# Editing a minibinder against an archaeal lipoate–protein ligase

Target, an archaeal lipoate–protein ligase: MGPRIRRAERKVPGGKLVQMTVDHDGAIRLTGDFFLHPEDELADLESFLSSLPRAGRDETVTLVREYVQSSGVTMIGLRPEDLADLLAEVRP

Starting design, a helical minibinder of 90 residues: QRERYRELSLQLLTLIEPLYAAEEEEDEEERERRIEELGEEGYLSLKRRARAALRFLREQREEVRRRGGKISEEEEYQRLKRAIEILQNQ

A model of the two together, with the target as the first chain:
């Protein structure tokens, strides 16, 4: 509701919009035309993103990629690079 | 119980993955090969159905968030079942 929520959007490969929001507590939410397998892992991914320290783009991409590899999550329509860019926008 | 909707999640992945593997392929020659494996009509049909299914999933996530609640395991199962039906629609 007010200026306490920040929002960013990106067009990912394939022309779909993905939106990231961060609230005043730092909680990250993702929405968009993407798929996660297993689907119930979305909340864990959002929690991971919320816990990431501020870092450069390349470091953030590496951290996200490592999370995806270690957790076994598959993302369709959303890449670690996209998440890093969204993070930089919502937490400049 | 959790295993059932995770099986549907895997089924959905299996149906949609060939499209996104092709579209996310950075090597142009390999991307063309992946699209050829699907066939032009098959690729376009899958693309249309995948977009509809993913939009449905997005709309459902937004609806759950608007009501302020959490999705139950049964709701997740029904949501994934519907997305698969959209992907398989003739």
């Amino acid at each position: 509701m007010g200026p306490r929520i920040r929002r960013a959007e990106r067009k990912v490969p394939g022309g779909k919009l993905v939106q990231m929001t961060v609230d005043h507590d730092g909680a990250i939410r993702l929405t968009g035309d993407f798929f996660l397998h297993p689907e119930d892992e979305l909340a864990d991914l959002e929690s991971f993103l919320s816990s990431l320290p501020r870092a450069g783009r390349d470091e953030t991409v590496t951290l996200v990629r490592e999370y995806v590899q270690s957790s076994g999550v598959t993302m369709i329509g959303l890449r670690p690079e996209d998440l890093a860019d969204l993070l930089a926008e919502v937490r400049p | 119980q959790r295993e059932r909707y995770r099986e549907l999640s895997l089924q959905l992945l299996t149906l949609i993955e060939p499209l996104y593997a092709a579209e996310e392929e950075e090597d142009e020659e390999e991307r063309e090969r992946r699209i050829e494996e699907l066939g032009e009509e098959g690729y376009l049909s899958l693309k249309r159905r995948a977009r509809a299914a993913l939009r449905f999933l997005r709309e459902q996530r937004e609806e759950v968030r608007r009501r302020g609640g959490k999705i139950s395991e049964e709701e997740e199962y029904q949501r994934l079942k519907r997305a698969i039906e959209i992907l398989q629609n003739q």

The site on the target combines a hydrophobic surface around Phe35 and Ile76 with His37, Lys16 and the acidic Asp33, Glu39, Asp40 and Glu46. In the starting design, binder helix 1 runs from target Asp40 past His37 to Ile76, helix 3 lies along target residues 29 to 35, and helix 4 reaches target Glu39.

All structures here are computed models, and the binding outcomes are predictions drawn from them, not measurements. Each variant is built on and compared with the working design, the best one up to that point.

## E24D in the starting design

It seems from the model that E24D is unfavorable to binding. Binder Glu24, on helix 1, only grazes target Gly77, Leu78 and Arg79. The shorter Asp24 forms a salt bridge with target Arg79, and binder Tyr20 and Glu23 gain contacts with the target loop at Pro13 and Gly14. These gains do not explain the decline. The edit is dropped.

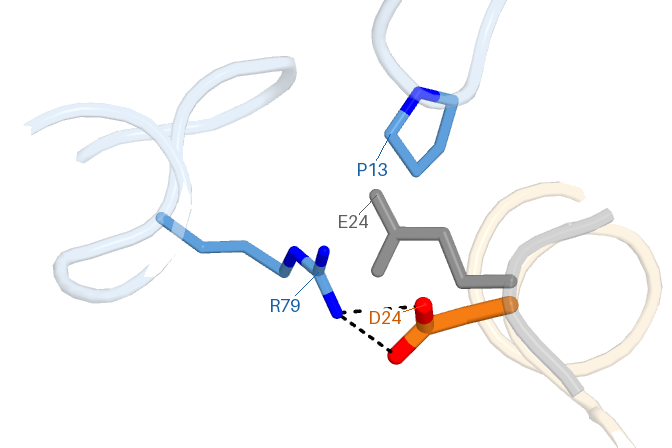
E24D near target Pro13 and Arg79, with the old binder laid onto the new pose, the old side chain gray, the new one orange and target residues blue. These views use one predicted model apiece and draw its polar contacts as dashes; a bond that most other predictions lack is treated as absent in the text.

## R61K

Predicted affinity after R61K stands far below that of the working design. Binder Arg61, on helix 3, hydrogen-bonds to the target's Phe34 backbone, rests against Phe34 and Leu42, and pairs with Glu39. With lysine, the binder cannot be placed reliably. Charge is preserved, so arginine's longer reach and multiple hydrogen-bond donors probably matter. Arg61 stays.

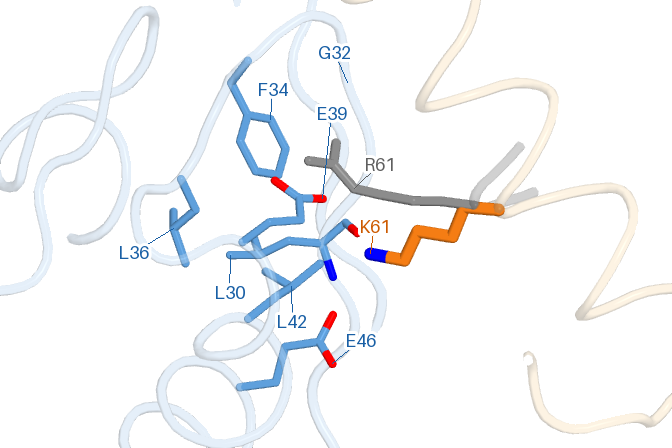
R61K laid onto the earlier design's pose, among target Phe34, Glu39, Leu42 and Glu46.

## T14Q, E17L and L54I

In silico, T14Q, E17L and L54I together should raise affinity for the target. Binder positions 14 and 17, on helix 1, make no consistent target contact before or after. On helix 3, Leu54 touches target Asp33, Phe34 and Phe35, while the similarly hydrophobic Ile54 retains Asp33 and Phe35. The pose shifts, and binder Arg2 gains salt bridges with target Asp40 and Glu41. The new seating may account for the gain, but no single edit can be credited. All three are carried forward.

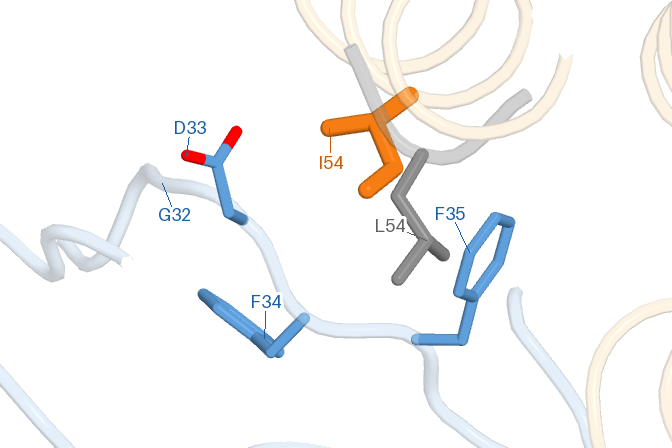
L54I beside target Gly32, Asp33, Phe34 and Phe35.

## S9R, R61Q and E76P

Following S9R, R61Q and E76P, this binder is expected to bind the target much less tightly. In the working design, binder Ser9 hydrogen-bonds to target His37, binder Arg61 now pairs with target Glu46, and binder Glu76 just brushes target Asp40. The variant has no dependable pose. Crowding at position 9, lost charge at 61 or a proline disturbing helix 4 could each contribute. None is kept.

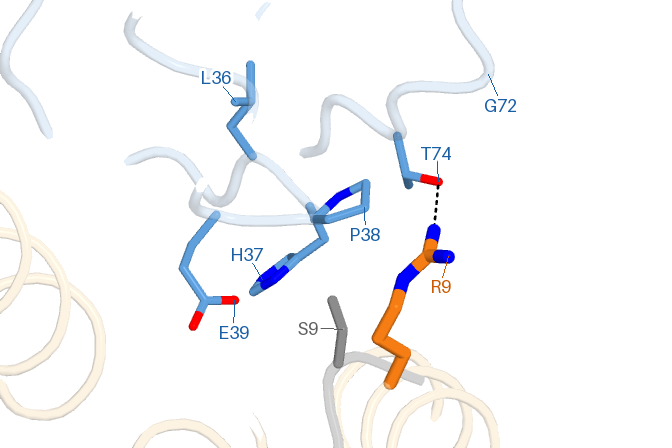
S9R near target His37, Pro38, Glu39 and Thr74.

## R58D

Placed in the working design, R58D seems unfavorable to predicted binding. Binder Arg58, on helix 3, hydrogen-bonds to the target backbone at Gly32 and Phe34, lies against Phe34 and Leu42, and forms a salt bridge with Glu39. Asp58 reaches only target Thr31 and the Gly32 backbone. A short, negative side chain probably suits this acidic region less well, and Arg58 stays.

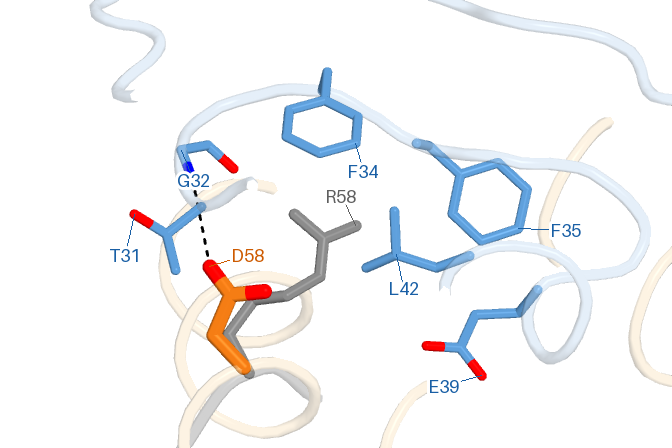
R58D with target Thr31, Gly32, Phe34, Glu39 and Leu42.

## E24D in the edited design

Computed affinity after E24D stands below that of the working design. Binder Glu24 now hydrogen-bonds to the backbone of target Gly77, and Asp24 trades this for a salt bridge with target Lys16. The pose shifts, and binder Arg2 loses its bridges to target Asp40 and Glu41. A local gain may thus cost contacts at the other end of the helix. Glu24 stays.

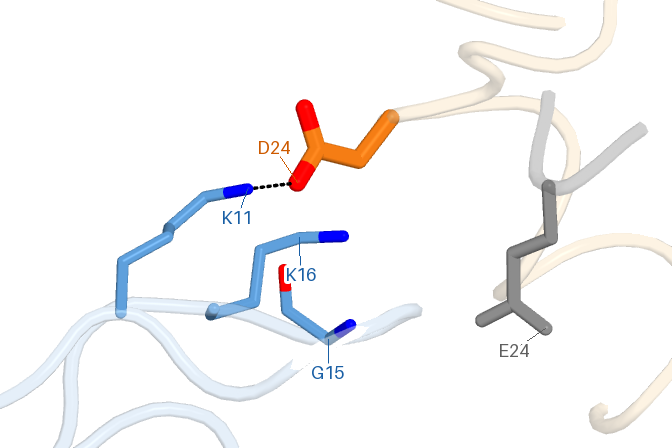
E24D near target Lys11, Gly15 and Lys16, with the old binder laid onto the new pose.

## A50Y

In silico, A50Y should leave affinity about the same. Binder Ala50, on helix 3, touches target Phe35, whereas the larger Tyr50 lies against target Asp33 and hydrogen-bonds to the Phe34 backbone. Among other changes, binder Ile16 loses target Ile76 while binder Leu13 gains target Phe35. Gains and losses may cancel, and the edit is not adopted.

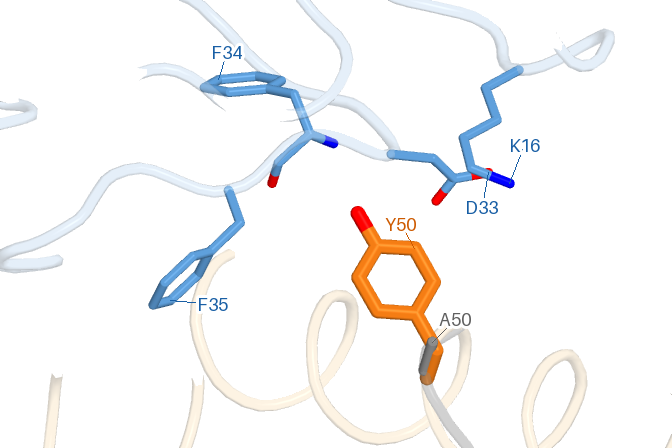
A50Y beside target Lys16, Asp33, Phe34 and Phe35.

## L87I and Q88R

Following L87I and Q88R, this binder is predicted to bind the target more tightly. Both positions sit on helix 4, without lasting target contact in either design. Elsewhere, binder Ser9 gains a hydrogen bond to the target's Glu39 backbone and binder Arg55 pairs with target Asp33, though some packing is lost. The effect appears indirect, and the contacts do not reveal its origin. Both edits join the working design.

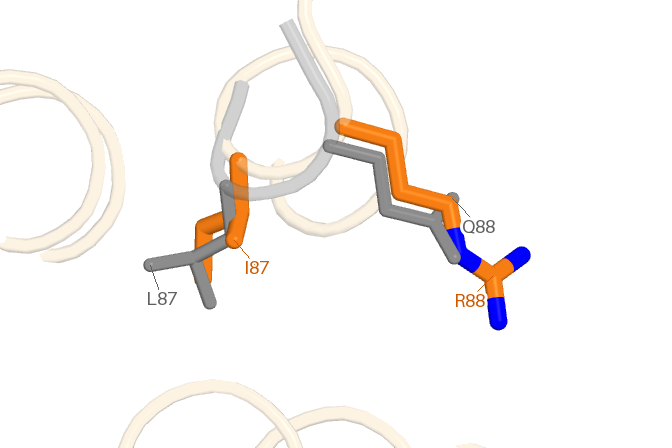
L87I and Q88R, with no target residue close enough to draw.

## L13T, Y20W and E24G

It seems that L13T, Y20W and E24G together are strongly unfavorable to modelled binding. All lie on helix 1. Binder Thr13 hydrogen-bonds to target His37 but gives up leucine's packing with target Phe35 and Ile76. Binder Trp20 still meets target Lys16 and Ile76 but lacks tyrosine's hydrogen bond to the target's Asp33 backbone. Binder Gly24 loses the bond to target Gly77 and may loosen the helix. Their effects cannot be separated, and all are dropped.

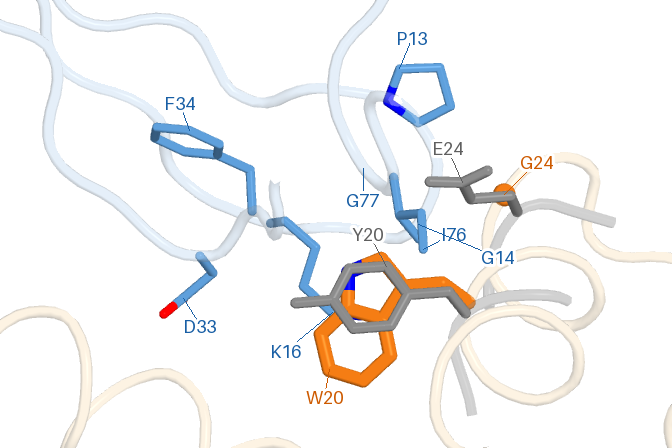
Y20W and E24G near target Pro13, Lys16, Asp33, Ile76 and Gly77.

## L57R

Predicted affinity after L57R falls far below that of the working design. Binder Leu57, on helix 3, rests against target Glu39, and Arg57 keeps that contact while adding a salt bridge. However, binder Arg2, Glu24 and Arg51 lose polar links to target Glu41, Gly77 and Asp33, respectively. Accommodating the longer, charged side chain may disturb the wider interface. Leu57 stays.

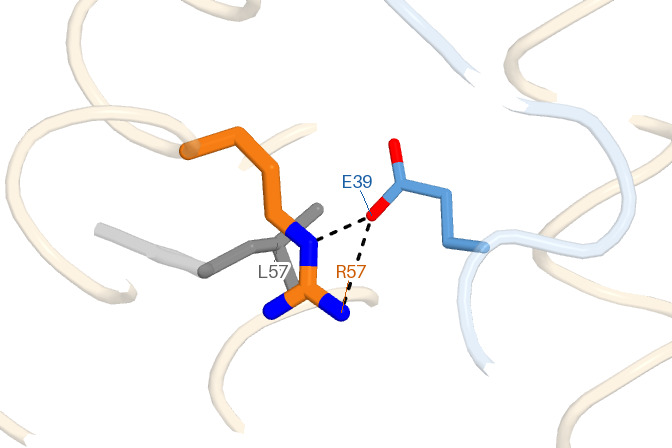
L57R beside target Glu39.

## L10I and E24K

In silico, L10I with E24K should lower affinity sharply. Beforehand, binder Leu10 lies against target His37 and binder Glu24 bonds to the target's Gly77 backbone. Afterwards, no convincing bound arrangement emerges. Branching near the backbone at position 10, charge reversal at 24, or both could be responsible. Neither edit is kept.

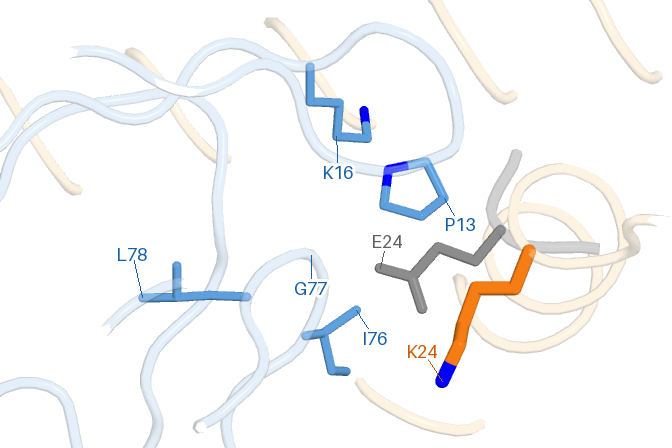
E24K near target Pro13, Lys16, Ile76, Gly77 and Leu78.

## R51I

Following R51I, this binder is expected to bind the target more tightly. Binder Arg51, on helix 3, forms a salt bridge with target Asp33, whereas Ile51 packs against both target Lys16 and Asp33. A neutral side chain may fit better beside this oppositely charged pair, since arginine attracts one but can repel the other. Binder Ser9 and Leu10 also gain contacts with target His37, and binder Ile16 regains target Ile76. The edit is carried forward.

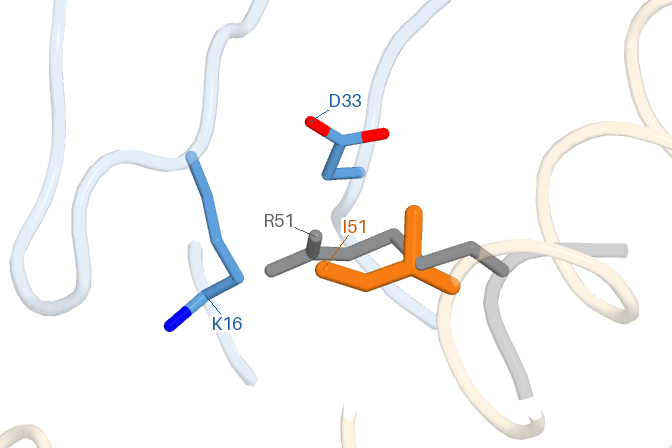
R51I beside target Lys16 and Asp33.

## S9I

In the modelled working design, S9I seems highly unfavorable to binding. Binder Ser9, on helix 1, sits against target His37 and hydrogen-bonds to it and to the target's Glu39 backbone. Isoleucine adds bulk and has no hydroxyl, and the variant's placement is uncertain. This suggests that the spot needs a small, polar residue. Ser9 stays.

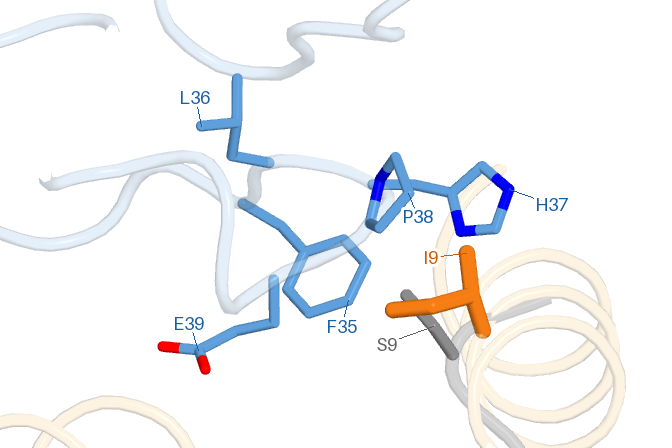
S9I laid onto the earlier design's pose, near target His37, Pro38 and Glu39.

## L12W

Computed affinity after L12W stands far below that of the working design. Binder Leu12, on helix 1, makes hydrophobic contact with target Phe35, while Trp12 finds no stable partner on the target. Nearby, binder Ser9 and Leu10 lose hydrogen bonds to target Glu39 and His37, respectively. The large indole probably cannot fit where leucine does, and the edit is dropped.

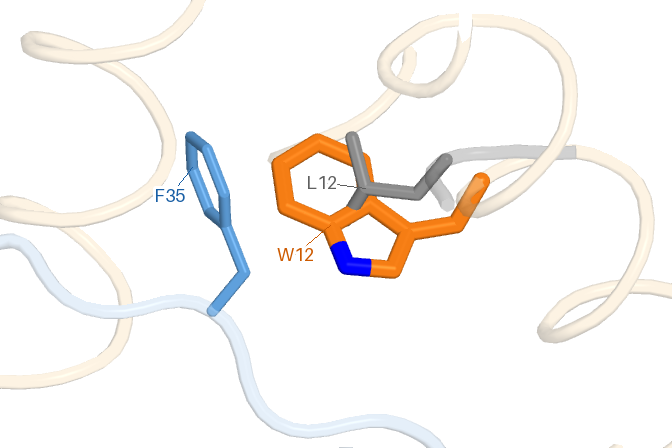
L12W with target Phe35.

## S9I and Y20I

In silico, S9I with Y20I should greatly lower affinity. Binder Ile9 touches target His37 without serine's hydrogen bonds. Binder Ile20 keeps only target Ile76, where tyrosine also reaches target Lys16, Asp33 and Gly77. The pose shifts, and binder Arg2 and Tyr5 let go of target Asp40. Since S9I alone brings a large predicted loss, the share due to Y20I is unknown. Neither is kept.

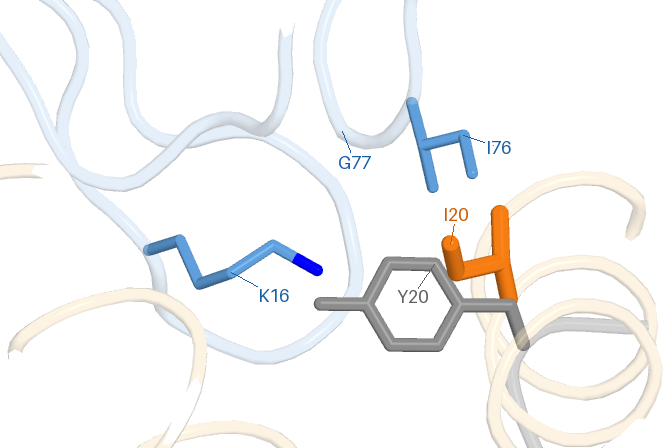
Y20I near target Lys16, Ile76 and Gly77, with the old binder laid onto the new pose.

## L10I

Following L10I alone, this binder is predicted to bind much less tightly. Binder Leu10 packs against target His37 and hydrogen-bonds to it through its own backbone, while Ile10 hardly reaches it. Binder Ser9 also loses its packing there. Leucine and isoleucine are isomers, so shape is the likely cause, and it could also explain the earlier result with E24K. Leu10 stays.

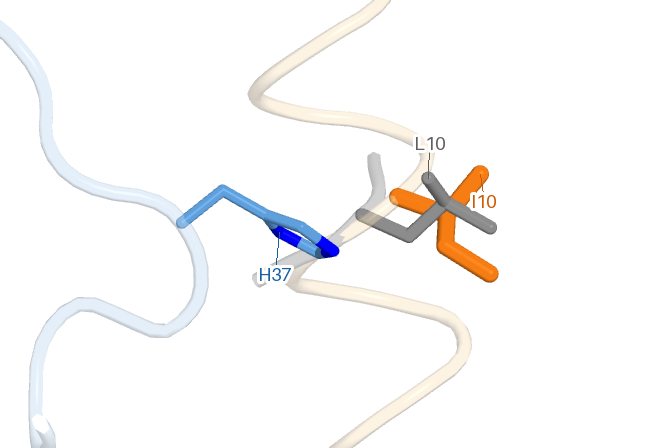
L10I beside target His37.

## R6A and L13Q

It seems that R6A and L13Q, both on helix 1, are together very unfavorable to predicted binding. Binder Ala6 loses arginine's contact with target Pro38. Binder Gln13 keeps target Thr74 and Ile76 but loses Phe35 and His37. As with L13T, a polar residue may suit this largely hydrophobic patch poorly, although neither substitution is tested alone. Both edits are dropped.

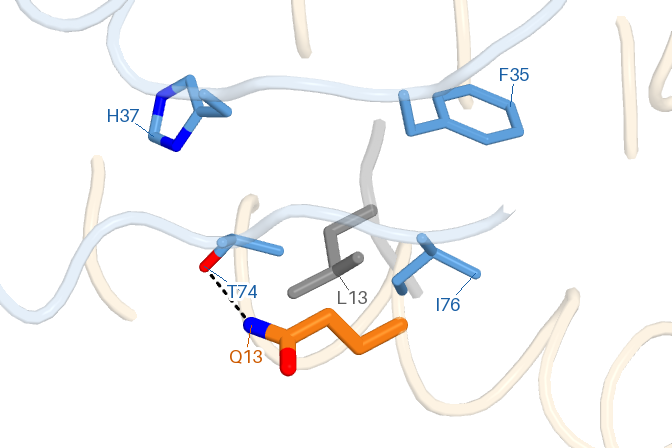
L13Q among target Phe35, His37, Thr74 and Ile76.

## The final design

The best design overall carries T14Q, E17L, R51I, L54I, L87I and Q88R. It is predicted to bind far better than the starting design, and its interface is modelled with confidence.

Final sequence: QRERYRELSLQLLQLILPLYAAEEEEDEEERERRIEELGEEGYLSLKRRAIAAIRFLREQREEVRRRGGKISEEEEYQRLKRAIEIIRNQ

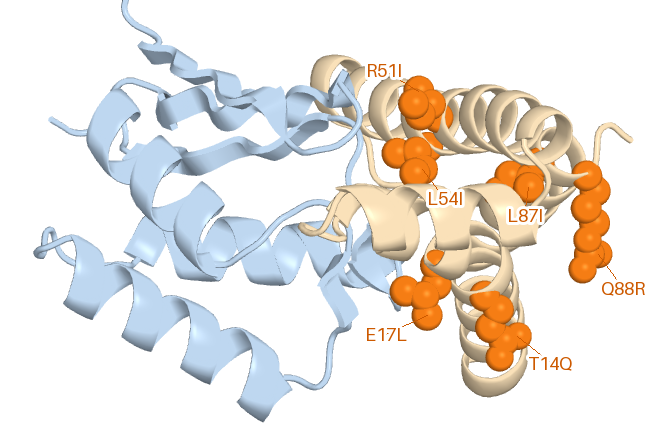
The whole final complex, with the target pale blue, the binder pale orange and side chains that differ from the start as orange spheres.

## What this target wants from a binder

On helix 1, the predictions favor a close fit around target His37, made by a small hydrogen-bonding serine at binder position 9 and leucine at 10. Aliphatic side chains at binder positions 12, 13, 16 and 17 cover target Phe35 and Ile76. Binder Tyr20 and Glu24 add hydrogen bonds to the target backbone, though the evidence for positions 13 and 20 comes only from combined edits.

On helix 3, they favor arginines at 58 and 61, which can reach the target's backbone and acidic side chains, with isoleucine at 51 and leucine at 57. Binder Ile54 and the salt bridges from binder Arg2 and Arg55 accompany the improvements without being tested individually.

The predictions argue against isoleucine at binder position 9 or 10, tryptophan at 12, aspartate at 24 or 58, arginine at 57 and lysine at 61. Even conservative swaps can be costly here, and a new salt bridge is best judged alongside what the rest of the interface loses.